The target is pyridoxamine 5'-phosphate oxidase from a Gammaproteobacteria bacterium.

Target sequence: MTALNQQEKETFLSELHVGVLSVPQDGRGPLTAPIWYCYAPGESLRIMIGRDSRKAGLLEVGTRVSLCAQNEEPPYSYVTAEGPVESVRPGTDEDILELATRYLGEEDGKAYAESMPTGASLTVTIRPETWLAVDYSRR

Starting nanobody binder, numbered sequentially like the target: QVQLVESGGGLVQPGGRLRLSCAASGFTRPILIMQWYRQSPGTERELVAAIATMLDITDYGDSVKGRFTISRDNAKTTVYLEMNSLKPEDTATYYCSALAARRLYWGRGTQVTVSS

This is the structural model for those sequences.
């Protein structure tokens, strides 16, 4: 099985996937959940969460998390990026619109973003530092 | 056939608790937002709580913040409203609504009455 190089890992993560976020918890297995994210090669991961969510209670600057993206049909591949939370800031309408249009398309994404309550979200950025990837399509 | 069916309403004393459920069925497109509204006779419907499904972002009407909690089940087909510290002012018909495929769907409502 040929290993993905760094550029290939970053390209895979930048493609459209529903990510799986894993957040450490004291005395428990990690909080693990599907999540929408944005990523461009060489940049930080960006996610949005509810201000009052369990994830928000666990995420602060410096918290190390992992995000895994995969394809869901054979041949399978996955990429995991691990690193610290860089920032936690109030979510903006532009942040919501970008994520929603990415995952739902322009029309449904706009409808979703327009129905979102003001001030209910946080935007979290994560610096990828450690990468793990497997591409089963390679001999 | 798209359906939203509310349940869990009833008569409760002030300070009491109720849990409303809204079961969604027949949707072929993802439900994007689920909401609870309420209406007393002679008034307009008012937002009680909303949850943006994919991000699990919640919002609440000012009069219920801290007392009510909206949530969804793991299958994301049922939404709940946990109502605590109920007051006579909470008496209303409670309606579930869902946004899917740019359309807003409504349930038939369930009555909540808070009285001695």
């Amino acid at each position: 099985m040929t290993a993905l190089n760094q550029q290939e890992k970053e390209t895979f993560l930048s493609e459209l996937h529903v990510g799986v976020l894993s957040v450490p918890q004291d005395g428990r297995g990690p909080l693990t959940a599907p999540i929408w994210y944005c990523y461009a090669p060489g940049e930080s991961l960006r996610i949005m969460i509810g201000r009052d969510s369990r994830k928000a209670g666990l995420l602060e600057v410096g918290t190390r998390v992992s995000l895994c993206a995969q394809n869901e049909e054979p041949p399978y591949s996955y990429v995991t990026a691990e690193g610290p939370v860089e920032s936690v800031r109030p979510g903006t309408d532009e942040d919501i619109l970008e994520l929603a249009t990415r995952y739902l398309g322009e029309e449904d994404g706009k409808a979703y973003a327009e129905s979102m309550p003001t001030g209910a979200s946080l935007t979290v950025t994560i610096r990828p530092e450690t990468w793990l990837a497997v591409d089963y399509s390679r001999r | 056939q798209v359906q939203l069916v509310e349940s869990g309403g009833g008569l409760v004393q002030p300070g009491g608790r109720l849990r409303l459920s809204c079961a969604a069925s027949g949707f072929t497109r993802p439900i994007l937002i689920m909401q609870w509204y309420r209406q007393s006779p002679g008034t307009e419907r008012e937002l009680v709580a909303a949850i943006a499904t994919m991000l699990d972002i919640t919002d609440y009407g000012d009069s219920v913040k801290g007392r009510f909690t909206i949530s969804r089940d793991n299958a994301k087909t049922t939404v709940y409203l946990e109502m605590n510290s109920l007051k006579p002012e909470d008496t209303a018909t409670y309606y579930c609504s869902a946004l899917a495929a740019r359309r807003l769907y409504w349930g038939r409502g369930t009555q909540v009455t808070v009285s001695s």

All structures and binding changes here are computed predictions, not measurements.

## Trial 1: Ile57 and Asp59

Does I57L/D59Q strengthen the binder's predicted hold on the target?

Prediction: No, binding gets weaker. In the binder's CDR2, Ile57 lies against target Gly50, Met116, Ala120 and Ser121, and Asp59 against Pro117. The variant cannot be placed reliably, and either replacement could be responsible. The starting design remains the current lead.

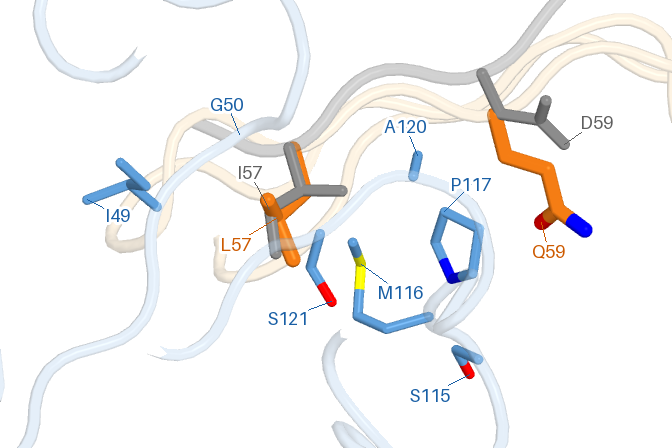
I57L/D59Q near target Met116, Pro117 and Ala120, with old side chains gray, new ones orange and target residues blue. Dashes in these pictures mark polar contacts in a single prediction; the text goes by what most predictions agree on, which may be fewer bonds.

## Trial 2: Arg29

Is R29K expected to bind more tightly or more loosely than the current lead?

Prediction: Neither; it binds about as well. The binder's CDR1 Arg29 forms a salt bridge with target Asp108. Lysine keeps the charge but finds no lasting partner, suggesting that the bridge contributes little. Arg29 stays.

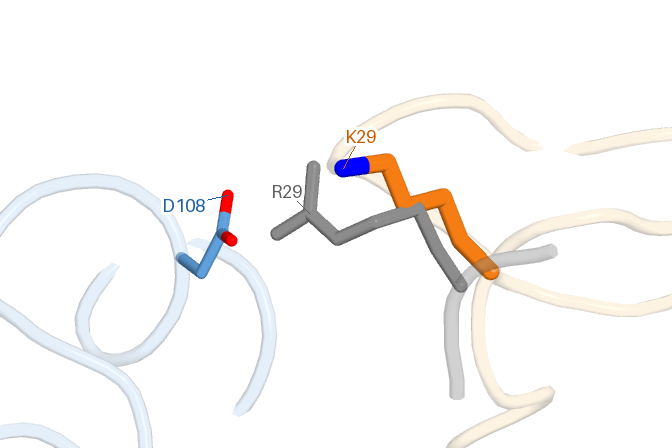
R29K beside target Asp108.

## Trial 3: Leu55 and Arg102

How does L55F/R102K alter the predicted interaction?

Prediction: It is diminished. Binder Leu55 rests on target Trp36 and Tyr112, with a backbone hydrogen bond to the latter. In CDR3, Arg102 forms salt bridges with target Glu107 and Asp108 and touches Ala111. The variant's placement is uncertain, and it is dropped.

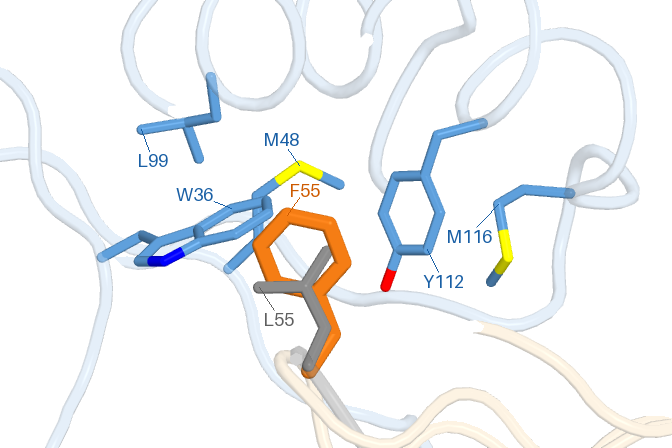
L55F near target Trp36, Met48 and Tyr112.

## Trial 4: Arg102

Does R102K alone strengthen predicted binding?

Prediction: No, binding stays about the same. The binder's lysine still touches target Glu107 but loses the salt bridges, which therefore seem dispensable. This points to L55F as the likelier problem in trial 3, perhaps because a rigid ring fits poorly there. Arg102 stays.

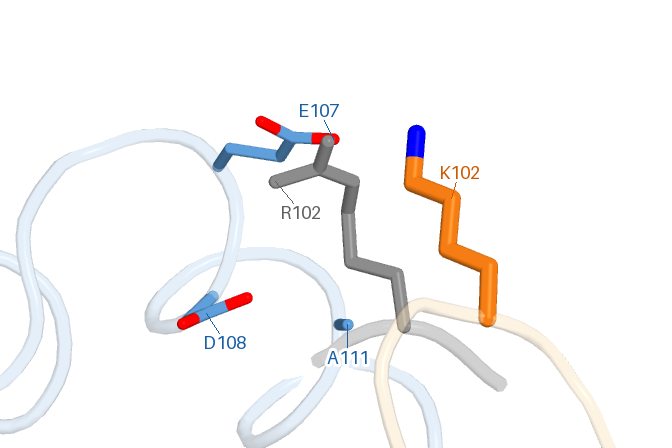
R102K near target Glu107, Asp108 and Ala111.

## Trial 5: Leu99

Should L99Q make modelled binding tighter or looser?

Prediction: Neither. Leucine and glutamine at this CDR3 position both only graze target Ala111 and Ser115, which may explain the tolerance for a polar group. Binder Ile33 loses touch with target Tyr112, and binder Arg102 sits less closely against Glu107, at no evident cost. The current lead is unchanged.

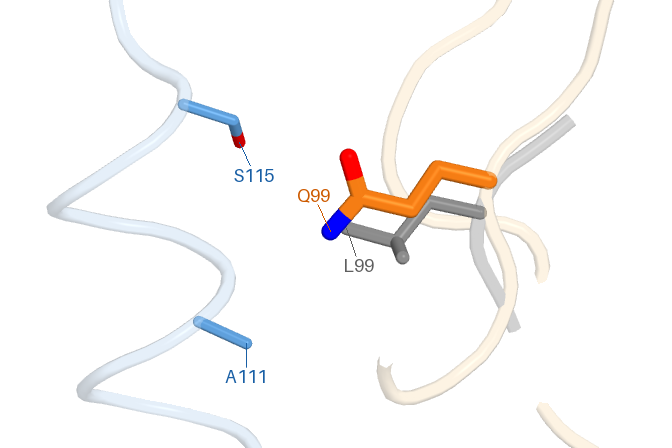
L99Q near target Ala111 and Ser115.

## Trial 6: Ala52 and Thr53

What does A52D/T53R do to the computed interaction?

Prediction: It weakens it. Binder Ala52 nestles against target Tyr112 and Met116, while Thr53 skims Tyr112. No dependable arrangement emerges for the variant. Placing charges against these largely nonpolar side chains is plausibly costly, and neither replacement is kept.

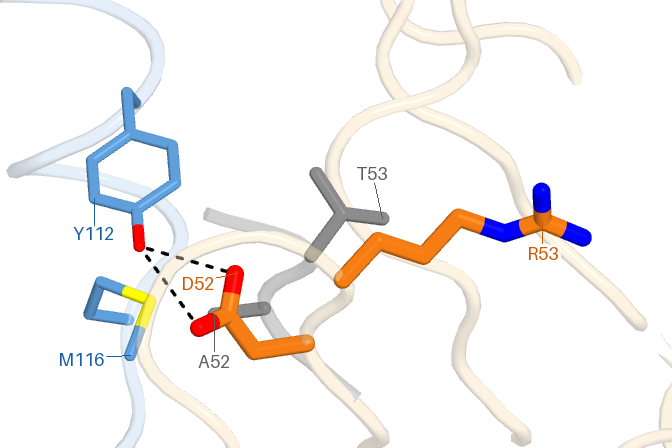
A52D/T53R beside target Tyr112 and Met116.

## Trial 7: Ala52 and Leu55

Does A52V/L55R improve predicted binding?

Prediction: No, binding gets much weaker. The variant has no trustworthy placement and is discarded. Valine may crowd target Tyr112 and Met116, or arginine may bring an unpaired charge to target Trp36 and Tyr112; their effects cannot be separated.

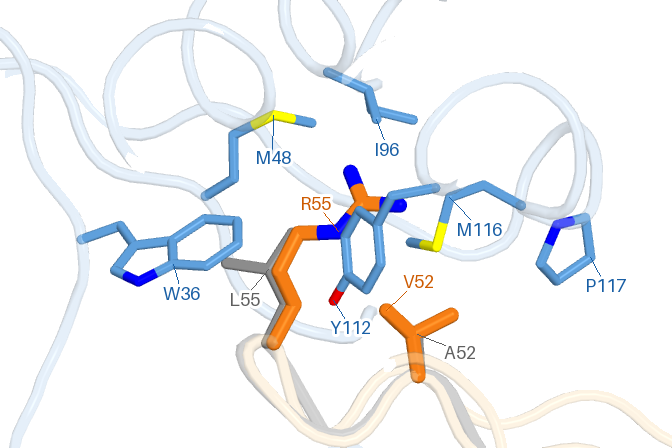
A52V/L55R laid onto the earlier design's pose, near target Trp36, Tyr112 and Met116.

## Trial 8: Ile33 and Ala101

Is I33K/A101G expected to bind more tightly or more loosely?

Prediction: More tightly. In CDR1, Ile33 makes nonpolar contact with target Tyr112, Ser115 and Met116, whereas lysine hydrogen-bonds to the Ser115 backbone. In CDR3, Ala101 brushes target Asp108, and glycine brushes Ala111 as well. Binder Ile57 also gains contact with target Pro117. The hydrogen bond may help, but neither replacement is tested alone. This becomes the current lead.

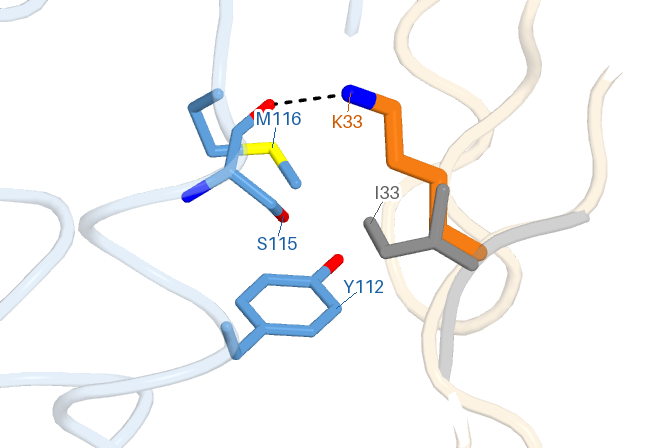
I33K near target Tyr112, Ser115 and Met116.

## Trial 9: Arg29 and Leu32

How does R29M/L32A alter the predicted interaction?

Prediction: It leaves it essentially unaltered. Binder Met29 gives up the bridge to target Asp108, and shortening CDR1 Leu32 loses target Leu104 while retaining Tyr112. Meanwhile, binder Met54 gains target Pro34 and Ile35, and binder Leu55 gains Met48, possibly offsetting the losses. The current lead stands.

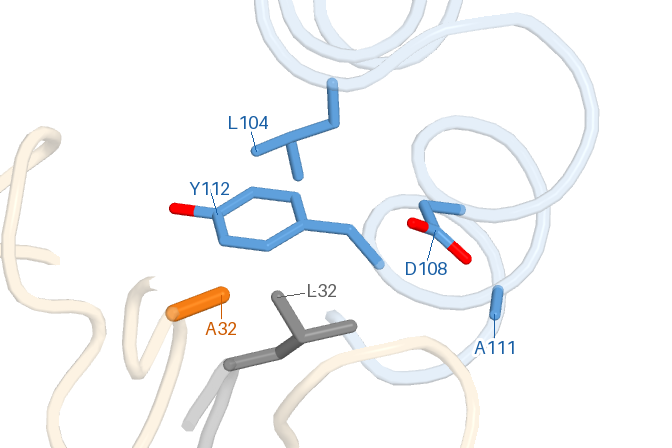
L32A near target Leu104 and Tyr112.

## Trial 10: Asp56

Does D56Y strengthen modelled binding?

Prediction: No, binding gets weaker. The binder's CDR2 Asp56 only skirts target Gly50, and the tyrosine variant cannot be positioned with confidence. So slight a contact does not explain the loss. Asp56 stays.

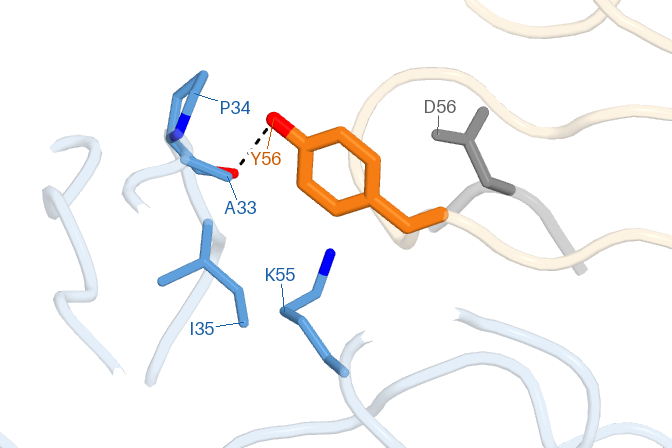
D56Y near target Pro34, Ile35 and Lys55.

## Trial 11: Leu32 and Thr53

Should L32M/T53I make predicted binding tighter or looser?

Prediction: Tighter. The binder's flexible Met32 keeps target Leu104 and Tyr112 and also reaches Trp36. Ile53 makes a backbone hydrogen bond to target Tyr112, which threonine only skimmed. Binder Met54 and Leu55 gain the same contacts as in trial 9, so those alone probably do not explain the improvement. Both replacements enter the current lead and share the credit.

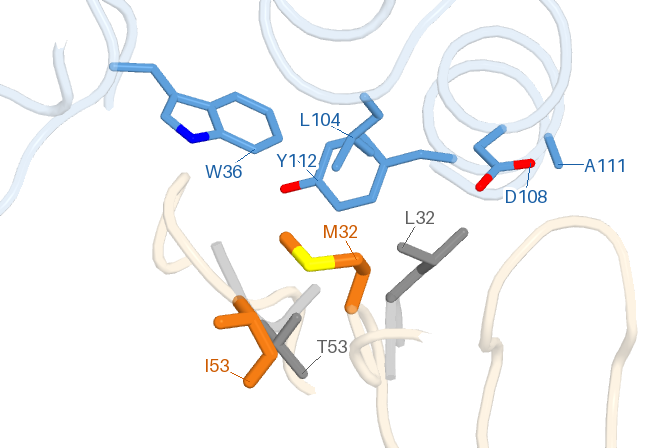
L32M/T53I near target Trp36, Leu104 and Tyr112.

## Trial 12: Ala52 and Asp59

What does A52L/D59F do to the computed interaction?

Prediction: It greatly diminishes it. Binder Leu52 still meets target Tyr112 and Met116, and Phe59 still meets Pro117, but the binder shifts. Its Met32 loses target Trp36, and its Met54 loses Pro34 and Ile35. The added bulk may push it out of position. The pair is rejected.

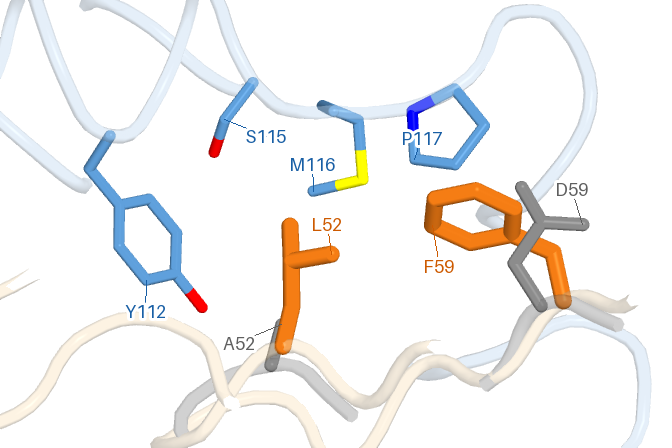
A52L/D59F near target Tyr112, Met116 and Pro117.

## Trial 13: Thr58

Does T58Y strengthen predicted binding?

Prediction: Yes, it does. The binder's CDR2 Thr58 has no persistent target partner, and tyrosine only just reaches target Ala120. The gain belongs to this replacement, though the contacts do not explain it. The variant becomes the current lead.

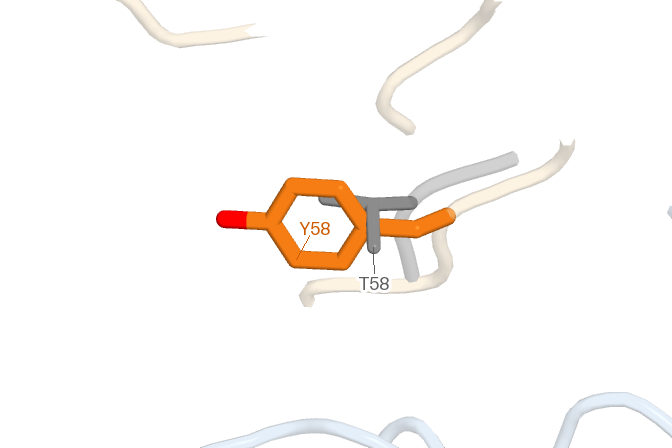
T58Y, with no target residue close enough to be drawn.

## Trial 14: Asp56 and Arg102

Is D56Y/R102E expected to bind more tightly or more loosely?

Prediction: Neither; it binds about as well. Binder Asp56 now has a salt bridge with target Lys55. Tyrosine instead leans on that lysine and hydrogen-bonds to the target's Pro34 backbone. Binder Glu102 trades a bridge to target Glu107 for like charges near Glu107 and Asp108, while binder Leu99 settles against target Tyr112. Gains and losses may cancel, and the contrast with trial 10 suggests that D56Y depends on context. Neither replacement is kept.

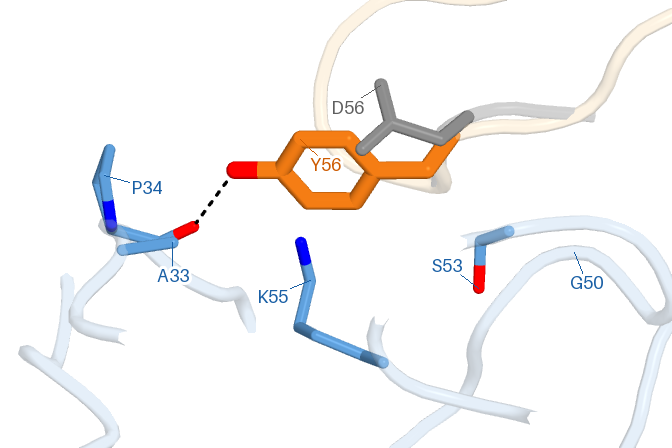
D56Y near target Pro34 and Lys55.

## Trial 15: Ile57 and Leu99

How does I57F/L99I alter the predicted interaction?

Prediction: It is sharply diminished. Binder Ile57 fits against target Met116, Pro117 and Ser121, while Leu99 lightly touches Ala111, Tyr112 and Ser115. The variant lacks a reliable placement and is dropped. Position 99 tolerated glutamine earlier, making the ring at 57 the likelier, though unproven, cause.

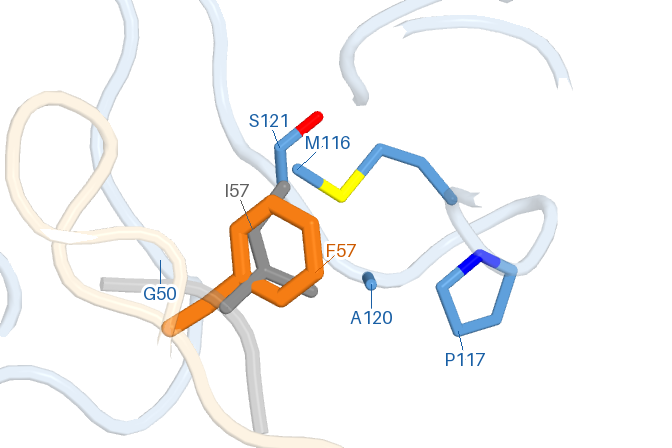
I57F near target Met116, Pro117 and Ser121.

## Trial 16: Ala52 and Ile57

Does A52I/I57W strengthen modelled binding?

Prediction: No, binding gets much weaker. Both binder side chains grow where they already meet target Met116, so crowding is plausible, although no credible arrangement emerges to show it. The current lead is retained.

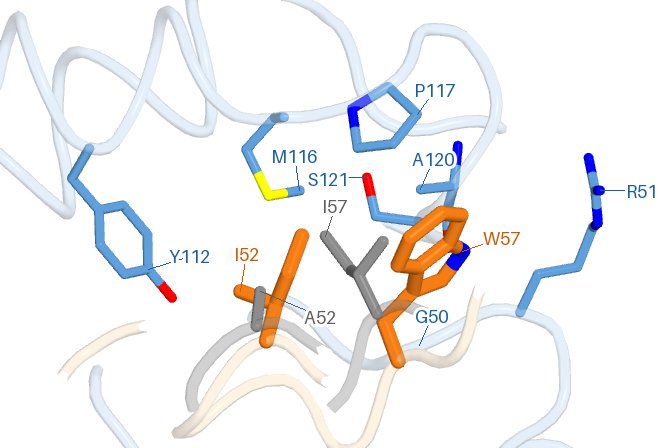
A52I/I57W near target Tyr112, Met116 and Pro117.

## What the predictions favor

The best design comes from trial 13 and carries L32M/I33K/T53I/T58Y/A101G. It is predicted to bind far better than the start, with a confidently modelled interface.

Final sequence: QVQLVESGGGLVQPGGRLRLSCAASGFTRPIMKMQWYRQSPGTERELVAAIAIMLDIYDYGDSVKGRFTISRDNAKTTVYLEMNSLKPEDTATYYCSALAGRRLYWGRGTQVTVSS

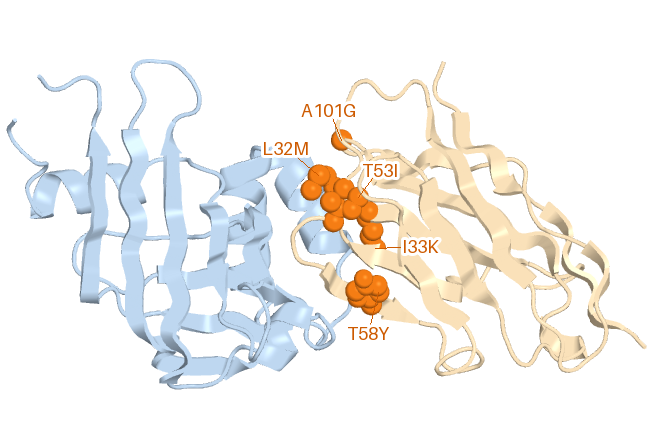
The final complex, with the target pale blue, the binder pale orange and side chains that differ from the start as orange spheres.

The predictions favor close, mostly nonpolar coverage of target Trp36, Tyr112 and Met116. On the binder, Met32 spans target Trp36, Leu104 and Tyr112, Met54 covers Pro34 through Trp36, and Leu55 meets Met48 and Tyr112. Hydrogen bonds involving backbone atoms join binder Lys33 to target Ser115, Ile53 to Tyr112, and Leu55 to Gly50. Tyrosine is favored at binder position 58, for reasons that remain unclear.

The binder's salt bridges from Arg29 and Arg102 to the target's acidic Glu107 and Asp108 appear less important. The predictions instead favor keeping a small alanine at binder position 52, leucine at 55 and isoleucine at 57. Every variant that changes one of these fares worse, although always with a second replacement present. Added bulk or charge at 52 and 55, and aromatic rings at 57, are the changes to avoid.